# A helical minibinder against peptide deformylase

This site on peptide deformylase from Pseudomonadota mixes acidic side chains and loop backbone with scattered apolar groups, so a binder must compensate for the water it displaces from polar atoms. A script made substitutions in a 94-residue minibinder, building each candidate on the running best. All structures and changes in binding were predicted computationally, and none was confirmed by measurement.

Target sequence: MAVLPILEYPDPRLRKKAVAVDLVDATIRRIVDDMFETMYDAPGVGLAATQVNIHKRIIVIDVSDEKDSPVCLINPEIVETSGEIENEEGCLSVPGIFEMVERPELVKINALGRDGKKFELETDGLLATCIQHEIDHLQGKVFVDYLSNFKQQRIKKKLEKQHRLAARDKQTRTTPASARSL

Starting binder: SEEKRIRAEAVINWLHRQIVRAIKKIEPGDSKIHKLLLGLFAWLIRVVRQFKDIPDLKEKLEELIKLLREKFSPDDEEVKKVIEKMEKVIKELQ

Here is the predicted structure of the unmutated complex.
Amino acid sequence: MAVLPILEYPDPRLRKKAVAVDLVDATIRRIVDDMFETMYDAPGVGLAATQVNIHKRIIVIDVSDEKDSPVCLINPEIVETSGEIENEEGCLSVPGIFEMVERPELVKINALGRDGKKFELETDGLLATCIQHEIDHLQGKVFVDYLSNFKQQRIKKKLEKQHRLAARDKQTRTTPASARSL
Amino acid sequence: SEEKRIRAEAVINWLHRQIVRAIKKIEPGDSKIHKLLLGLFAWLIRVVRQFKDIPDLKEKLEELIKLLREKFSPDDEEVKKVIEKMEKVIKELQ
Repeated sequence: MAVLPILEYPDPRLRKKAVAVDLVDATIRRIVDDMFETMYDAPGVGLAATQVNIHKRIIVIDVSDEKDSPVCLINPEIVETSGEIENEEGCLSVPGIFEMVERPELVKINALGRDGKKFELETDGLLATCIQHEIDHLQGKVFVDYLSNFKQQRIKKKLEKQHRLAARDKQTRTTPASARSL
Repeated sequence: SEEKRIRAEAVINWLHRQIVRAIKKIEPGDSKIHKLLLGLFAWLIRVVRQFKDIPDLKEKLEELIKLLREKFSPDDEEVKKVIEKMEKVIKELQ
């Protein structure tokens, strides 16, 4: 298993729409395993393949305290939503930025598991928030898209400055890019 | 590594803030915020077990335990389990 590089906003590759997985084969299962390792190393609670420059509809989540509830969603689709909840969100691809976002509180999802078999999931809480956040990535959306235009521009400028400073440091020393949580 | 520790500290500080907000926001019988809170604590506990060298970590965890005891009934079994896990983690930091 390998830790994959995480793309950072406003990288245009974050805007690519993911394509469906035709067959869950050994290559897909290896991507899933690398994504879990990347998520845990960050450390995050969820990761979408788009964030690691893989443009397939793959999400990994684990909201457990002992890494014993891994959830793999391949070709996920939200089929029902209900309620409303507002939460502060962060993202591994938008480091250091946290903003309030409103989403449905309960979701029902159809997906394939790591074994390639179809399943349904109905959930709420942190898992539901994470699923919706990660599905947005597969559509080329990031959570800052929900914010006012003023906040988006401020965030974009802040992260562009961080990247310029990081590039300067990399030319004088080699330093891996940092990932930040959701 | 030092870079991983800095990232973990940022995650812990964010989780602490989110947990405090959820505890203050929750009303009696609010199963939605209750489930969110349990998820945030599970995530926090995982990160703290993985990254033990974070400044003020014991104090942060003790503060959260105090807030849970003030806000929730001793009969809330799910919160009781969270408190027990946090107390175990605090012992491991010593």

## Helix 2 and the target loops

The first candidate combined R21N and R46N. Binder Arg21, in helix 1, had formed a salt bridge with target Glu88. Binder Arg46, in helix 2, had lain against target Tyr40, Asp65 and Lys67, paired with Asp62, and hydrogen-bonded to the backbone of Gly44, Asp62 and Ser64. With these substitutions, predicted affinity fell sharply. No reliable pose emerged, plausibly because short, neutral asparagine could replace neither arginine's reach nor its charge.

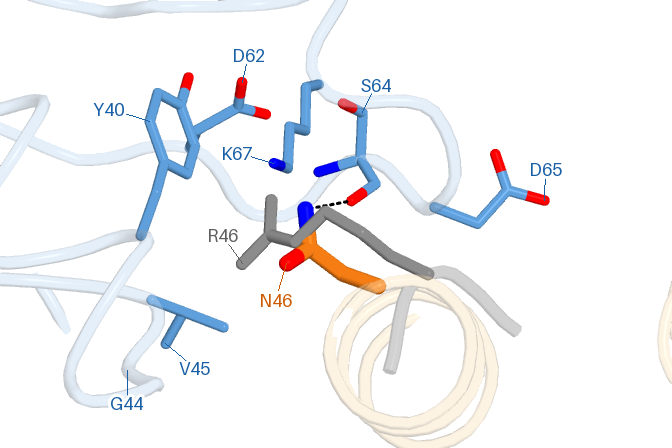
R46N near target Gly44, Asp62 and Ser64, with the old side chain gray, the new one orange and target residues blue. Each close-up shows one of several predicted models, with close polar atoms joined by dashes; the text counts only contacts that most of the models share.

A42E and R46Q altered the same arginine and binder Ala42, which had rested on target Ser64 and Asp65. The pair greatly weakened predicted binding. The binder could not be placed with confidence, perhaps because it lost a cation and gained an anion beside an acidic loop.

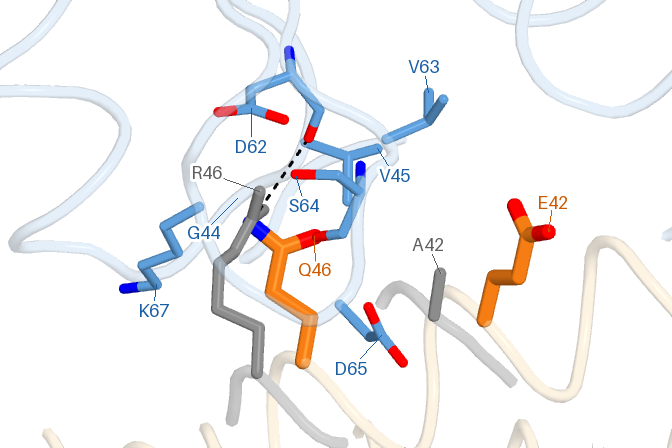
R46Q and A42E near target Asp62, Ser64 and Asp65.

R46Q was next joined by K4H and I33M. Binder Lys4 had paired with target Asp41, while binder Ile33 had grazed target Ile85. Computed affinity after these changes was much reduced. No dependable complex formed, and the removal of two salt-bridging cations was a possible cause.

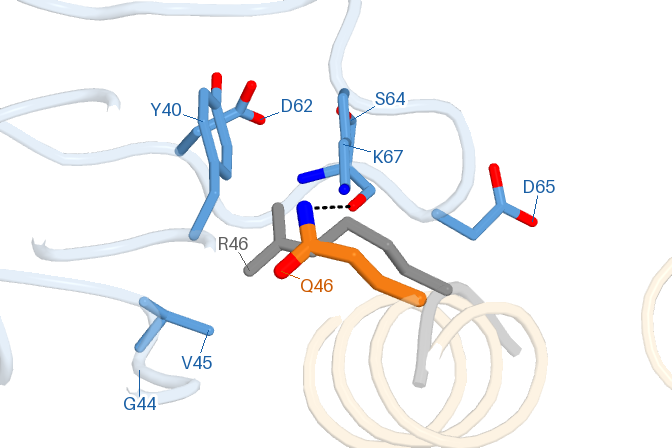
R46Q near target Tyr40, Gly44 and Asp62.

R21F, G39K and R49E replaced the binder arginines paired with target Glu88 and Glu66, and a glycine that skimmed target Val63 and Leu126. Against the running best, modelled binding was judged far worse. The pose was unresolved, although lost charge complementarity or crowding by the new lysine could have contributed.

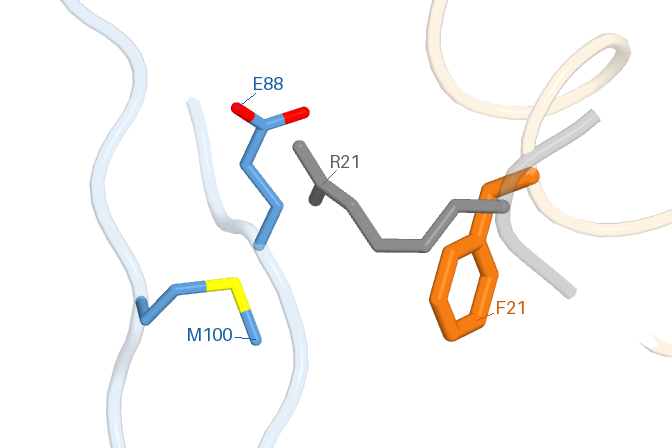
R21F near target Glu88 and Met100.

G39N and W43Y changed that glycine and binder Trp43, which had lain over target Gly44 and Val45. A large improvement in predicted affinity was noted, and both substitutions were carried forward. Binder Asn39 packed against target Leu126, while binder Tyr43 kept the tryptophan's contacts and added a hydrogen bond to the backbone of target Val45. Elsewhere, binder Ala10 met target Phe98, and binder Arg7 lost its salt bridge to target Asp41. Fuller packing and a satisfied backbone group probably helped, but neither substitution was tested alone.

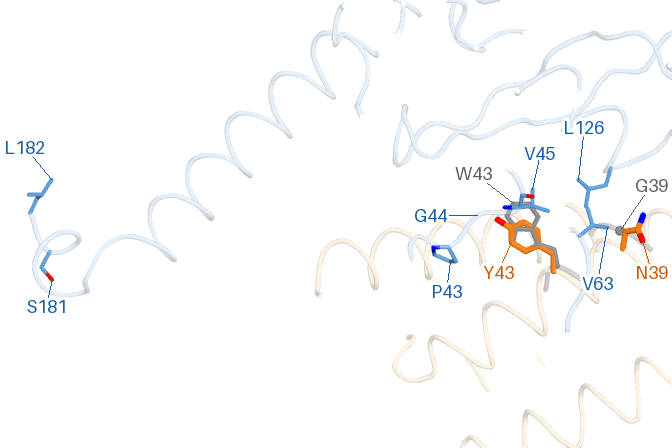
W43Y and G39N near target Gly44, Val45, Val63 and Leu126.

## The central contacts and their flanks

A10L, L36K and R46Q affected binder Ala10 on target Phe98, binder Leu36 on target Leu126, and the backbone-binding arginine. Together they were predicted to weaken binding severely. No credible pose remained. Besides the loss of arginine's hydrogen bonds, extra bulk or a charge against apolar surface may have been costly.

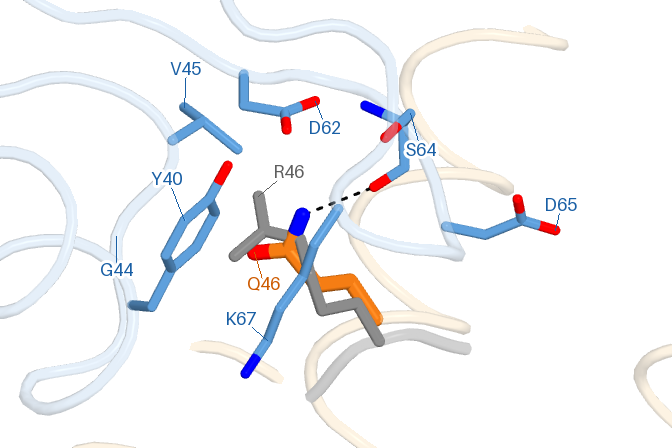
R46Q near target Gly44, Ser64 and Asp65.

A22N and K32R changed binder Ala22, which had no persistent target contact, and binder Lys32, which paired with target Glu105. With this modification, expected affinity held about steady, and neither substitution was kept. Binder Asn22 made no lasting contact, while binder Arg32 retained the salt bridge and also packed against that glutamate. One cation apparently served much like the other.

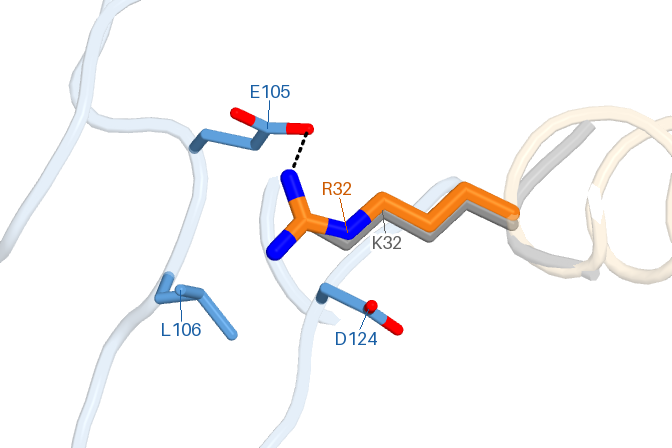
K32R near target Glu105, Leu106 and Asp124.

R46K and K85M replaced the arginine bonded to the target backbone and binder Lys85, a helix 4 partner of target Asp65. They weakened computed binding greatly. The pose shifted, binder Met85 had no stable partner, and binder Lys46 formed a salt bridge with target Asp62 without the backbone hydrogen bonds. Positive charge alone thus seemed a poor substitute for arginine's branched array of donors, although K85M may have shared the cost.

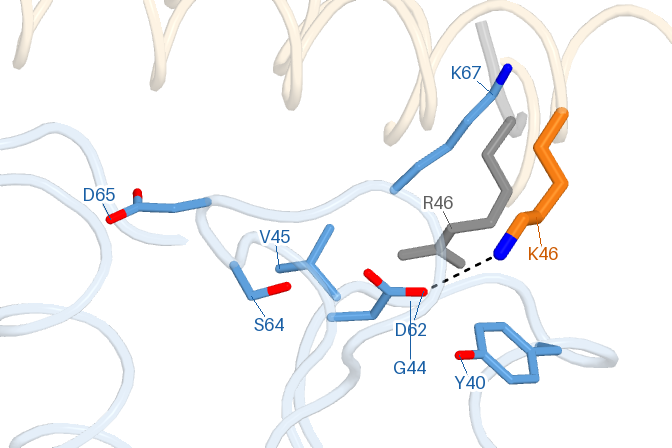
R46K near target Gly44, Asp62 and Ser64.

## The rim of the interface

R7Q and K24E were combined with K32R. Binder Arg7 had hydrogen-bonded to the backbone of target Ala42, binder Lys24 had no regular partner, and binder Lys32 paired with target Glu105. Predicted affinity afterwards was improved, and all three were carried forward. Binder Gln7 rested against target Leu92, binder Glu24 stayed free, and binder Arg32 bridged both target Glu105 and Asp124. These contacts may have outweighed the lost salt bridge between binder Arg49 and target Glu66. Because the earlier K32R candidate had made little difference, the arginine alone could not be credited.

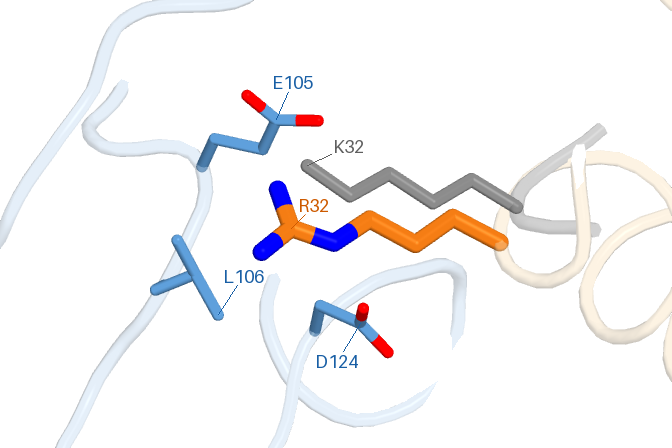
K32R beside target Glu105 and Asp124.

I6E and E9R changed two helix 1 residues without sustained target contacts. Compared with the running best, this variant's modelled binding was judged worse. Neither new side chain engaged the target, so their contacts did not explain the result. Among the indirect changes, binder Gln7 left target Leu92, and binder Arg49 traded its backbone hydrogen bond at target Asp65 for a salt bridge with Glu66.

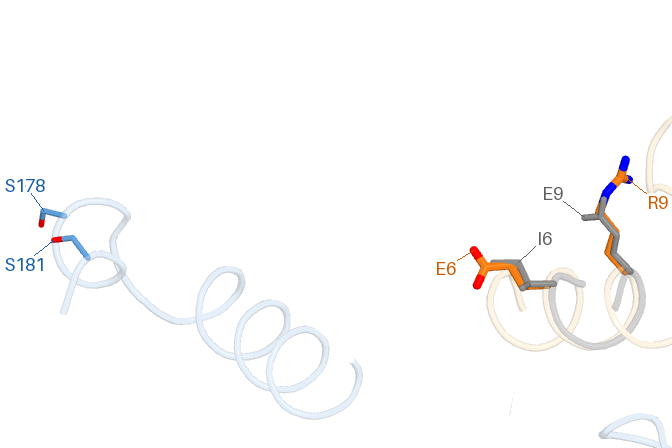
I6E and E9R with target Ser178 and Ser181.

## The packing faces of helices 1 and 2

Q18L and A42E replaced binder Gln18, hydrogen-bonded to target Glu88, and the alanine against target Ser64 and Asp65. A large loss of predicted affinity was noted. Binder Leu18 touched target Glu88 without a hydrogen bond, and binder Glu42 brought its carboxylate close to that of target Asp65. Repulsion would fit both candidates carrying A42E, although the missing hydrogen bond could also have mattered.

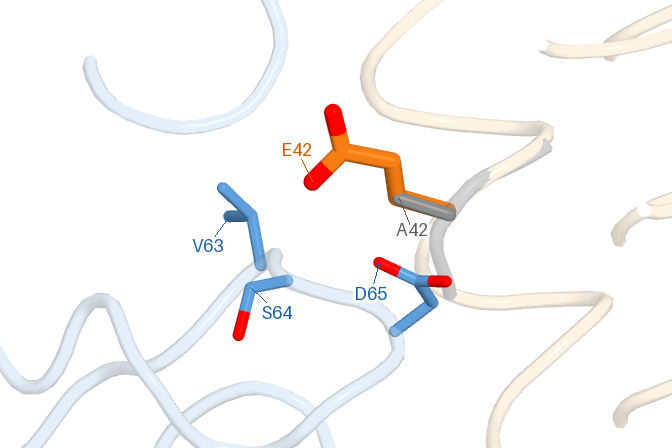
A42E near target Val63, Ser64 and Asp65.

R32V, N39V and Y43I altered the binder residues contacting, respectively, target Glu105 and Asp124, Leu126, and Gly44 and Val45. In combination they were computed to weaken binding. Binder Val32 lost contact, while binder Val39 and Ile43 both met target Val63. The isoleucine still touched target Val45 but lacked tyrosine's hydrogen bond. The new apolar packing apparently did not repay the lost polar interactions.

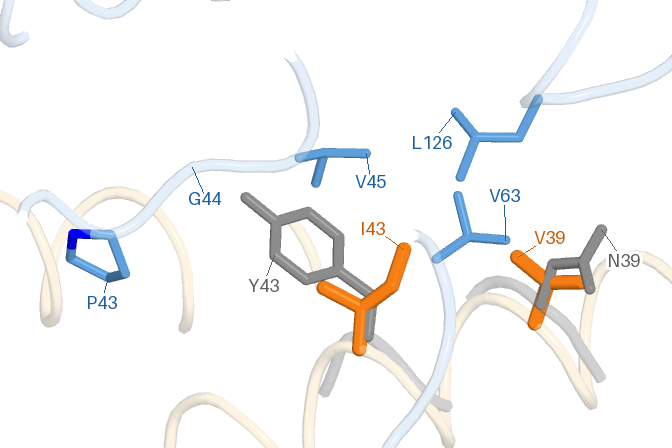
Y43I and N39V near target Val45, Val63 and Leu126.

Q7N and R46L changed binder Gln7, on target Leu92, and the arginine linking the backbone of target Gly44, Asp62 and Ser64. With these substitutions, expected affinity fell steeply. Binder Asn7 only brushed the target, binder Leu46 retained just the packing against target Lys67, and binder Tyr43 lost its hydrogen bond to target Val45. The absence of donors in leucine's side chain was a likely contributor.

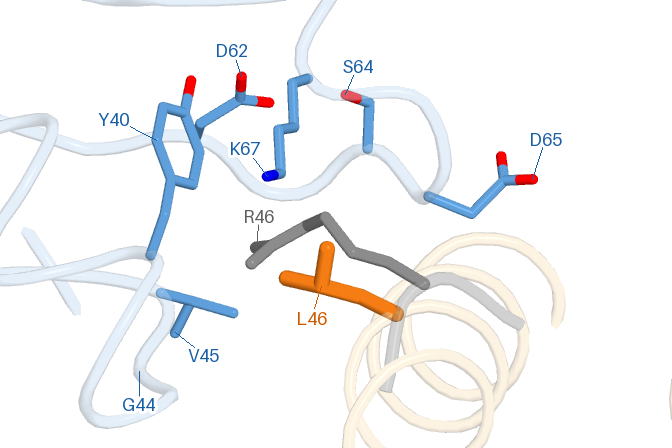
R46L near target Gly44, Asp62 and Lys67.

## The surface around target Pro43

I6Y and V47R replaced binder Ile6, which had no consistent contact, and binder Val47, which sat against target Pro43. They greatly weakened predicted binding. No trustworthy pose was found, possibly because a long, charged side chain did not fit against the apolar proline ring.

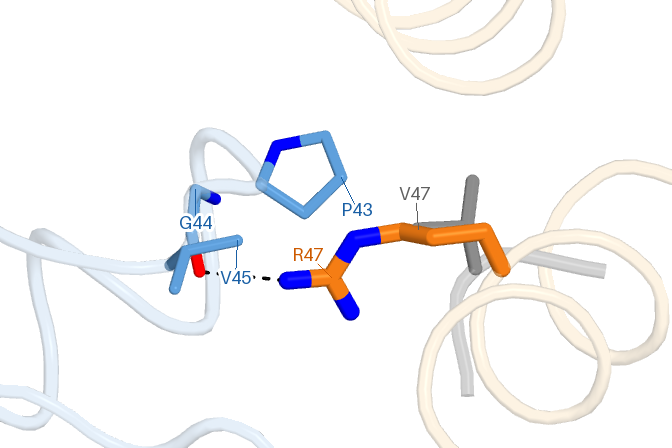
V47R near target Pro43, Gly44 and Val45.

A8F and L40N changed binder Ala8, also against target Pro43, and binder Leu40, in marginal contact with target Leu126. Modelled affinity afterwards was much reduced. Both new residues kept those contacts, leaving the cause unclear, although binder Lys4 and Gln7 lost their packing against target Asp41 and Leu92. The phenyl ring may have nudged helix 1, or asparagine may have loosened the binder's own packing.

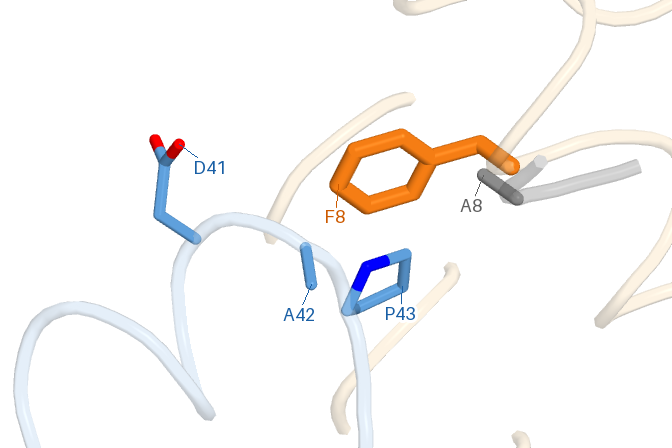
A8F near target Asp41, Ala42 and Pro43.

## The whole interface

The best design overall carried R7Q, K24E, K32R, G39N and W43Y. Its interface was modelled with confidence, and its predicted binding was far better than that of the starting binder.

Final binder: SEEKRIQAEAVINWLHRQIVRAIEKIEPGDSRIHKLLLNLFAYLIRVVRQFKDIPDLKEKLEELIKLLREKFSPDDEEVKKVIEKMEKVIKELQ

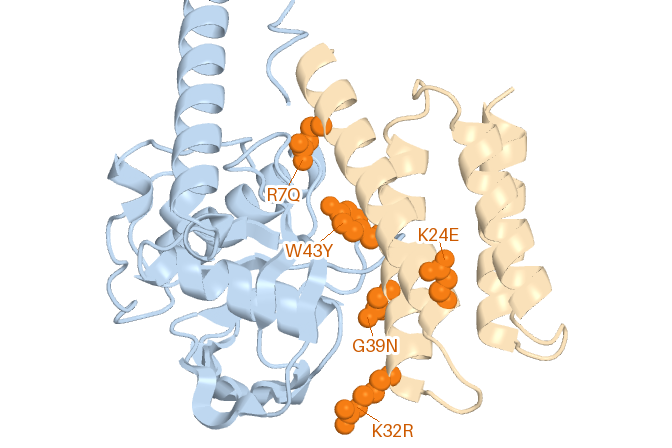
The final complex, with the target pale blue, the binder pale orange and side chains that differ from the start as orange spheres.

The predictions favored arginine at binder position 46, donating hydrogen bonds to the backbone of target Gly44, Asp62 and Ser64. Every candidate lacking it fared far worse, although each carried other changes too. Nearby, they favored binder Tyr43 and Asn39 together, placing a hydrogen-bonding ring at target Val45 and a modest side chain against target Leu126.

Around this center, the preferred design met target acids with cations or donors: binder Arg32 at Glu105 and Asp124, binder Arg17 and Gln18 at Glu88, and binder Arg49 and Lys85 at Asp65. It set binder Gln7 against target Leu92 and kept binder positions 8, 42 and 47 compact and apolar, with leucines at 36 and 40. As far as combined substitutions could show, the predictions disfavored an acid beside target Asp65, added bulk or charge against target Pro43, and the exchange of hydrogen bonds for apolar contact alone.